Researcher: The target is a Bacillus carrier domain-containing protein: MLDTNNQFIEEKITQIVREVLETNDEINKQLELSELGMDSLASINLIVELEDAFDIVFNDNELLFENFSTIENIIKQIEKLQKNKINN

The starting nanobody, numbered sequentially, is: QVQLQESGGGLVQPGGSLRLSCAASGSISRINIMGWYRQTPGNQRELVATILNNIFIDYADSLKGRFTISRENAENTVYLQMNSLKPEDTAIYYCKYTMAIGRRGLEDYWGQGTQVTVSS

In silico complex, binder last:
Amino acid sequence: MLDTNNQFIEEKITQIVREVLETNDEINKQLELSELGMDSLASINLIVELEDAFDIVFNDNELLFENFSTIENIIKQIEKLQKNKINN
Amino acid sequence: QVQLQESGGGLVQPGGSLRLSCAASGSISRINIMGWYRQTPGNQRELVATILNNIFIDYADSLKGRFTISRENAENTVYLQMNSLKPEDTAIYYCKYTMAIGRRGLEDYWGQGTQVTVSS
Repeated sequence: MLDTNNQFIEEKITQIVREVLETNDEINKQLELSELGMDSLASINLIVELEDAFDIVFNDNELLFENFSTIENIIKQIEKLQKNKINN
Repeated sequence: QVQLQESGGGLVQPGGSLRLSCAASGSISRINIMGWYRQTPGNQRELVATILNNIFIDYADSLKGRFTISRENAENTVYLQMNSLKPEDTAIYYCKYTMAIGRRGLEDYWGQGTQVTVSS
């Protein structure tokens, strides 16, 4: 089910973000992650963990600030890339 | 192994500008952070600015607005534009390259440094 897959993806992304930010706190998926201390060093870890967890590769066109600024935006990017992977 | 070649340092009057460059070569990773740190004698290296690929930029708070980091993707070259220079900006400026090695490992490479001197 698309809804069940979305919940799995969201949970997995949320867990990776918590690990990168070293927090157990609930994170609003619309909150700017920079307000929680997401800097360049944390962001490189985030991107690498996402690629590994979802078996994807971000290309230069996909490495945009807005794609990784919130958990909501990360979810959208992962769903898009996984949809393209399945269709191909 | 990554090699870093810094350039652009020198002597400048207060209020002046300099542009530093750092070119990375060797085993370049697809995802990396390049950046600038500076150091005065007897002190630890301090952050100036970093850029992850072309998208995530961090600055030391005190330098934001005067210093601008930018990057040329095709050449793995990072630049630091330093405007409105003050004597307290006098330091050795080091380029740093950080890459992932596996899932959670990071590896850092440092340049040899370039001297910036701001003096009348």

All structures and effects here come from computational predictions, not measurements.

What does I31Y+N53Q+G102F do to the nanobody?

Modeller: It is predicted to bind far worse. The binder's Ile31, in CDR1, originally lies against target Ile44 and Ile47, while Asn53 and Gly102 only graze the surface. The added bulk may not fit, but no reliable complex emerges to show where.

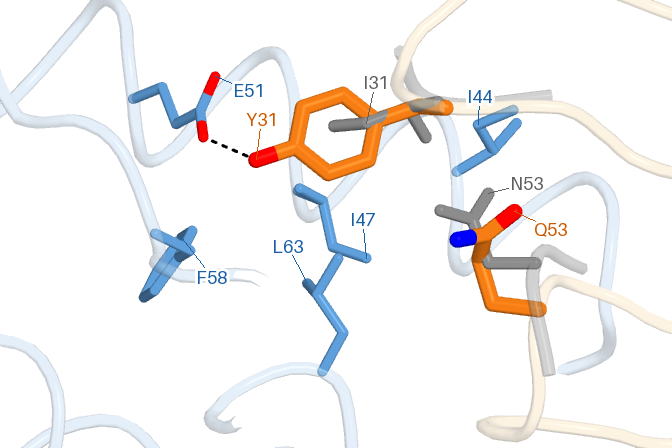
I31Y and N53Q near target Ile44, Ile47 and Leu63, with old side chains gray, new ones orange and target residues blue. The close-ups each come from a single predicted structure, whose polar contacts are dashed; the description keeps to bonds found in a majority of the models.

Researcher: And L106N, in CDR3?

Modeller: Predicted binding is essentially unchanged. Leu106 only skims target Leu41, Ile44 and Asn45, and asparagine settles against Leu41. Hydrogen bonds to the target's Ser40 backbone disappear at little apparent cost.

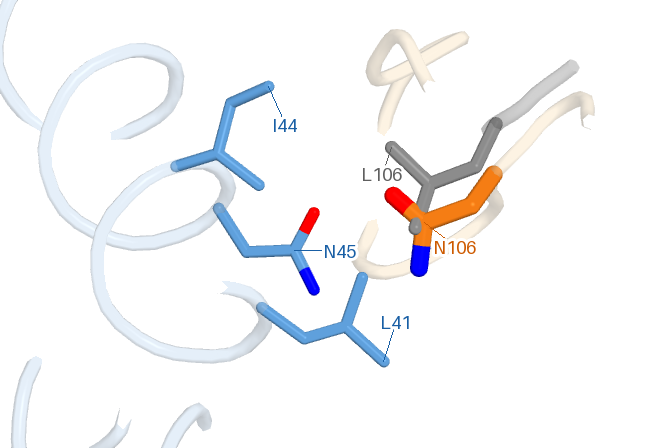
L106N beside target Leu41, Ile44 and Asn45.

Researcher: What about N32I+L52Q+R104K?

Modeller: That is predicted to impair binding severely, leaving no trustworthy pose. In the baseline, binder Leu52 covers target Ser43 and Ile44, Arg104 pairs with target Glu19 and Glu49, and Asn32 hardly participates. Polar glutamine may suit Ile44 poorly, though the mutations cannot be separated.

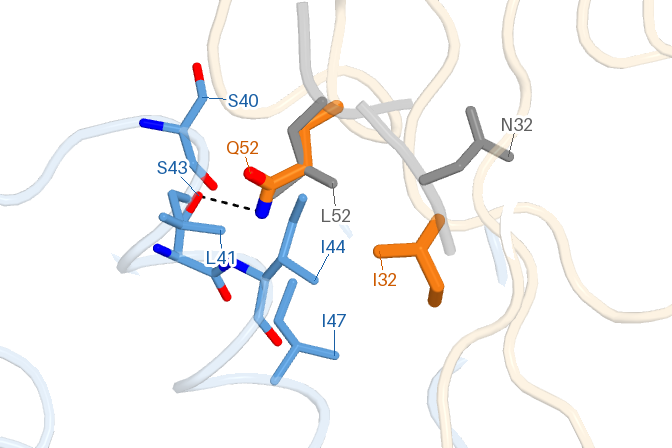
L52Q and N32I near target Ser43, Ile44 and Ile47.

Researcher: How does F56M, in CDR2, fare?

Modeller: It is predicted to bind far better and becomes the baseline. Phe56 rests against target Ser43, Phe65 and Phe68, with a backbone hydrogen bond to Ser40. Methionine instead reaches target Met38 and Asp39, and neighbouring binder Ile55 now meets target Phe68. The flexible side chain plausibly lets the loop seat more comfortably.

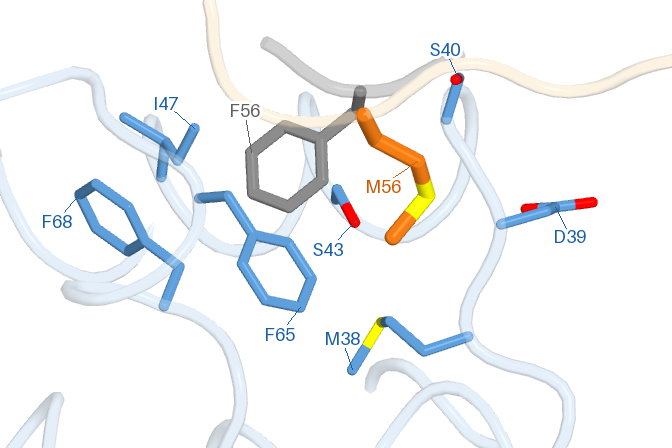
F56M among target Met38, Asp39, Phe65 and Phe68.

Researcher: Does T98I, in CDR3, change anything?

Modeller: Binding is predicted to stay about level. Either side chain only brushes target Leu41 and Ile44, so the extra hydrophobicity probably goes unused. Binder Asn54 gains a backbone hydrogen bond with target Leu63, without evident benefit.

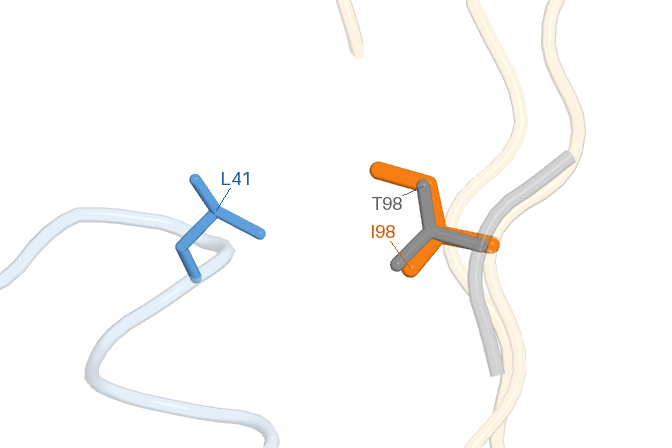
T98I beside target Leu41.

Researcher: What happens with L52I+I55E+L106F?

Modeller: The design is predicted to bind worse. Binder position 52 loses target Ser43, and Glu55 keeps only Leu64 from the Leu63, Leu64 and Phe68 patch that isoleucine covers. Phe106 adds target Leu41 and Asn45, but binder Met56 leaves Met38 and Asp39. A charge on that greasy patch is one likely cost.

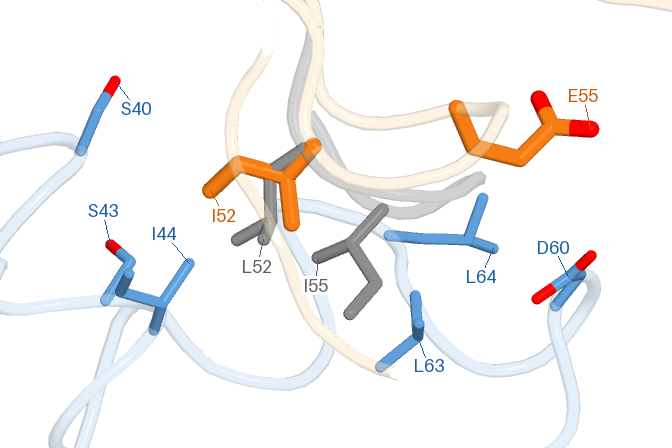
I55E and L52I near target Ser43, Leu63 and Leu64, with the old binder overlaid on the new pose.

Researcher: And N32F+I33H+L52R?

Modeller: These are predicted to impair binding greatly, and the binder cannot be placed with confidence. Its Ile33 and Leu52 normally meet over target Ser40 and Ile44, with Asn32 at the margin. Histidine and arginine would bring polarity and charge to a largely nonpolar contact, which may explain it.

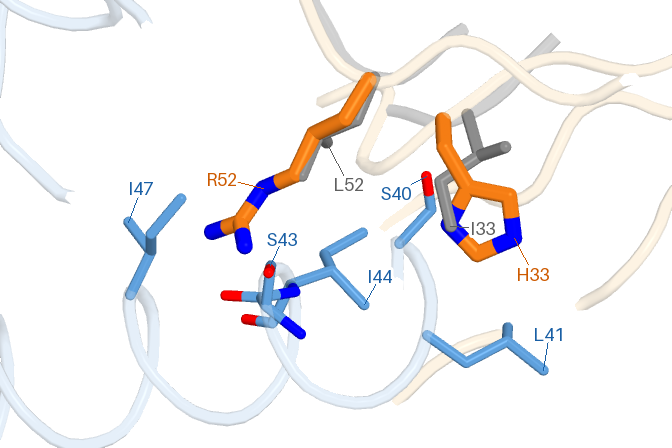
L52R and I33H overlaid on the earlier pose, near target Ser40, Leu41 and Ile44.

Researcher: What does I33Y+T98A+R103A give?

Modeller: It is predicted to bind much worse. Tyr33 keeps isoleucine's target partners, Ser40, Leu41 and Ile44, and position 98 stays peripheral. Ala103 still touches target Glu49 but forfeits the salt bridges to Glu49 and Asp52. Binder Ile55 and Met56 also lose their baseline partners Phe68, Met38 and Asp39, so the tyrosine may be displacing CDR2.

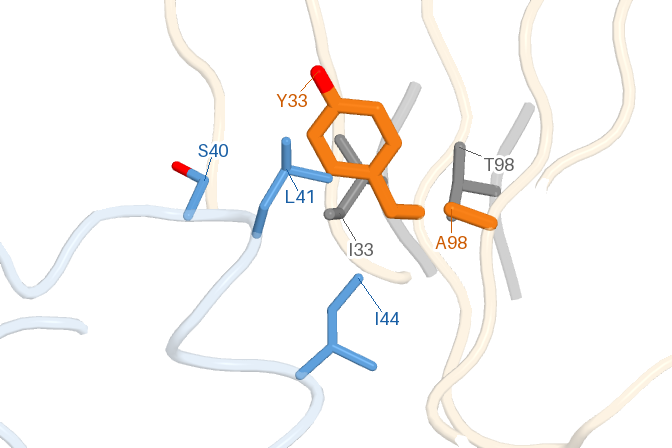
I33Y and T98A near target Ser40, Leu41 and Ile44.

Researcher: How about N53R alone?

Modeller: The mutation is predicted to impair binding. Binder position 53 trades contact with target Leu63 for a salt bridge to Asp60, while binder Arg103 loses its bridge to Asp52. The new ion pair may be worth less than asparagine's close fit.

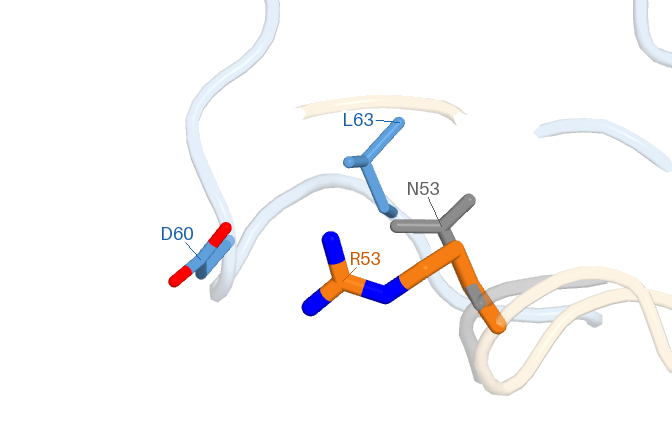
N53R beside target Asp60 and Leu63.

Researcher: And D58F, also in CDR2?

Modeller: That one is predicted to bind far worse. Binder Asp58 hydrogen-bonds to target Ser40, including its backbone. Phenylalanine cannot do that and merely leans on target Asp39, while binder Met56 loses Met38. The carboxylate probably anchors the start of this target helix.

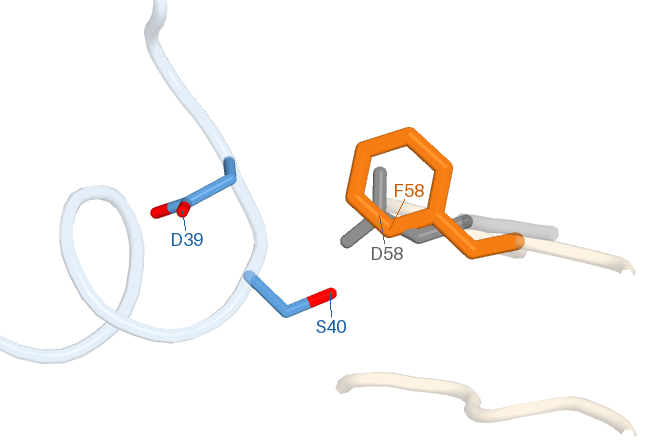
D58F beside target Asp39 and Ser40.

Researcher: What does R103L do?

Modeller: It leaves predicted binding about the same. The binder's salt bridges to target Glu49 and Asp52 vanish, but leucine lies along both residues and adds Val48. Nonpolar contact seems able to stand in for charge here.

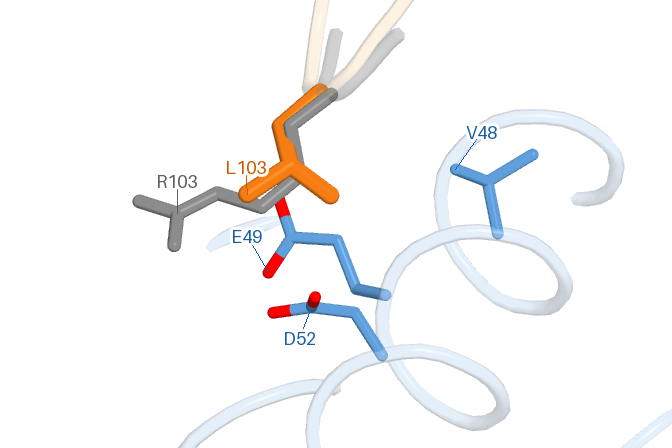
R103L beside target Val48, Glu49 and Asp52.

Researcher: And N32L+N53D+R103P?

Modeller: The combination is predicted to impair binding sharply, with no dependable pose. Binder Asn32 is marginal, but Asp53 would put negative charge near target Leu63 and Asp60, and proline could distort CDR3 beside Glu49 and Asp52. Either explanation is conjecture.

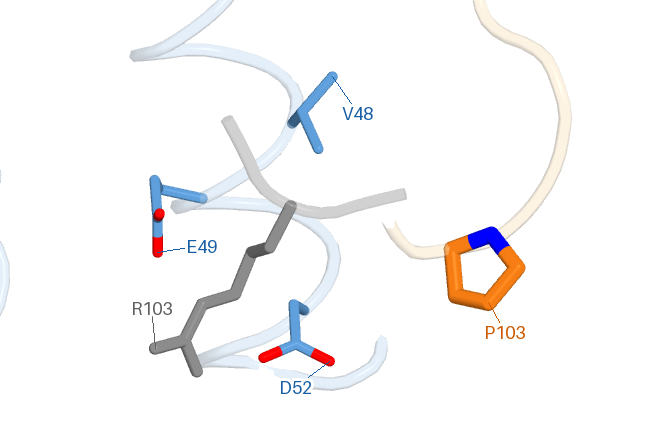
R103P overlaid on the earlier pose, near target Val48, Glu49 and Asp52.

Researcher: What comes of T50I+A100V+R104T?

Modeller: Together they are predicted to impair binding. Binder position 50 still only grazes target Ser40, and Val100 meets Ile44 and Val48 more fully than alanine. Thr104 loses arginine's loose association with target Glu19 and Glu49. Removing positive charge there may hurt, but the contacts give no clear cause.

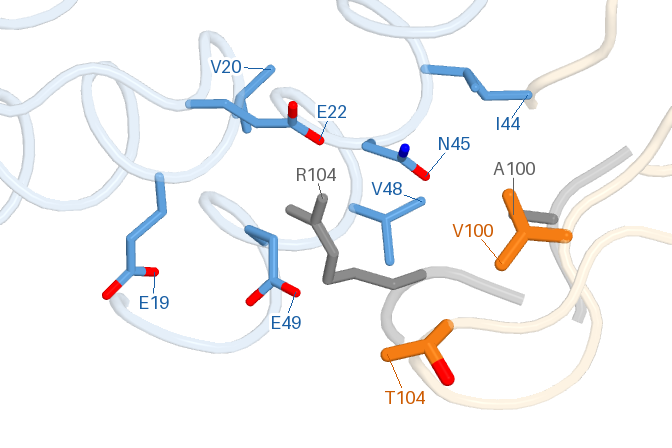
A100V and R104T near target Glu19, Ile44, Val48 and Glu49.

Researcher: What about I33V?

Modeller: It is predicted to bind worse. Valine still touches target Ser40, Leu41 and Ile44, yet binder Leu52 loses Ile44, Ile55 loses Phe68, and Met56 shifts from Met38 toward Ser43 and Phe65. Isoleucine's extra carbon apparently helps keep CDR2 seated.

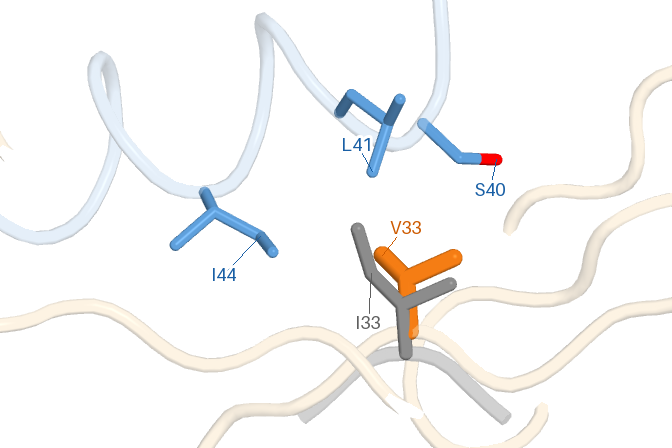
I33V against target Ser40, Leu41 and Ile44.

Researcher: How does I31L+A100P+G105V compare?

Modeller: It is predicted to improve binding and becomes the baseline. Binder Leu31 keeps target Ile44 and Ile47 and adds Leu63. Pro100 nestles against Ile44 and Val48, which alanine only brushes, while position 105 remains without a lasting partner. Broader hydrophobic coverage may account for the gain, despite binder Arg103 losing its bridge to Asp52, though no mutation can be credited alone.

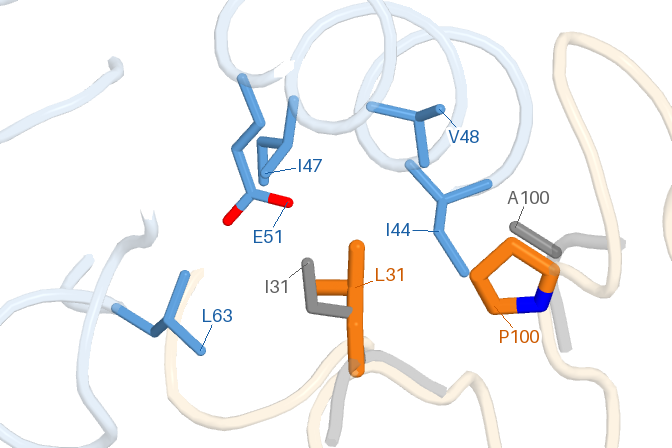
I31L and A100P near target Ile44, Ile47, Val48 and Leu63.

Researcher: And L31F+I55L+G102A?

Modeller: That design is predicted to bind far worse. Binder Phe31 retains leucine's partners and adds target Glu51, but Leu55 loses Phe68 and Ala102 loses glycine's faint touch on Val48. Binder Arg30, Asn53 and Asn54 lose contacts with target Val57, Leu63 and Phe65, respectively. The ring may be pushing these loops away.

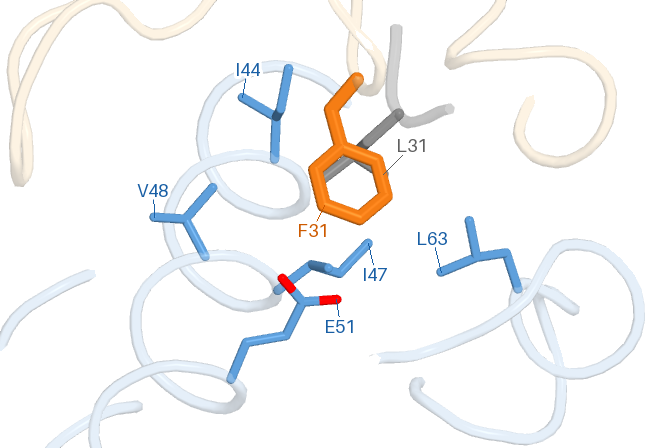
L31F near target Ile44, Ile47, Glu51 and Leu63.

Researcher: What does N32Y do?

Modeller: It makes little difference to predicted binding. Like asparagine, tyrosine hardly reaches target Ile44, and binder Asp58 merely sits closer against Ser40. Position 32 seems to have room for a ring without using it.

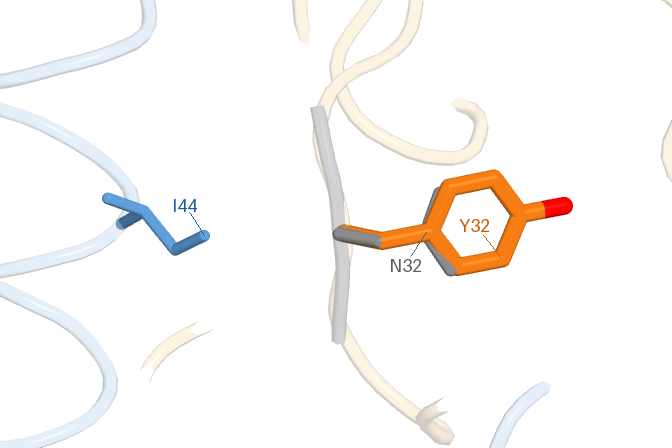
N32Y beside target Ile44.

Researcher: Which design is best overall?

Modeller: The one carrying I31L+F56M+A100P+G105V, which is predicted to bind far better than the start, with a confidently modelled interface.

Its sequence is: QVQLQESGGGLVQPGGSLRLSCAASGSISRLNIMGWYRQTPGNQRELVATILNNIMIDYADSLKGRFTISRENAENTVYLQMNSLKPEDTAIYYCKYTMPIGRRVLEDYWGQGTQVTVSS

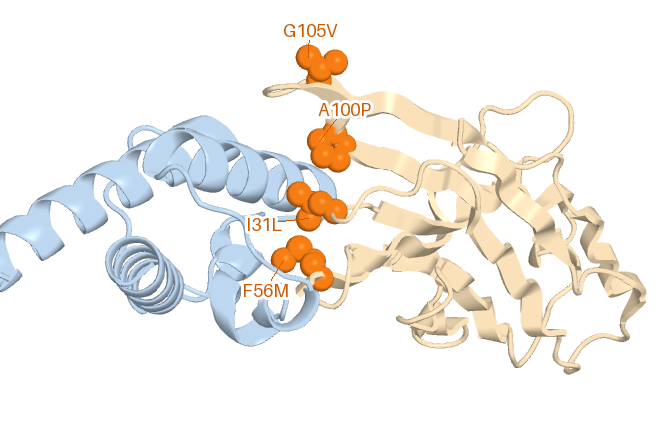
The final complex, with the target pale blue, the binder pale orange and the mutated side chains as orange spheres.

Researcher: So what does this target want from a binder?

Modeller: The predictions favor well-fitted aliphatic side chains over the target helix bearing Leu41, Ile44, Ile47 and Val48. The binder supplies them through Leu31, Ile33, Leu52 and Pro100. In CDR2, Ile55 covers target Leu63, Leu64 and Phe68, and flexible Met56 beside target Met38 gives the clearest single gain.

Among polar contacts, they favor keeping binder Asp58 hydrogen-bonded to target Ser40, and Asn53 against Leu63. Binder Arg30, Arg103 and Arg104 pair with target Glu51 or Glu49, although leucine serves about as well at 103. Binder positions 32, 98 and 106 tolerate some change.

They disfavor shrinking Ile33, putting a ring at 58 or placing arginine at 53. Aromatics at 31 or 33 and polar or charged residues at 52 or 55 also look best avoided, though that evidence comes only from combined mutations.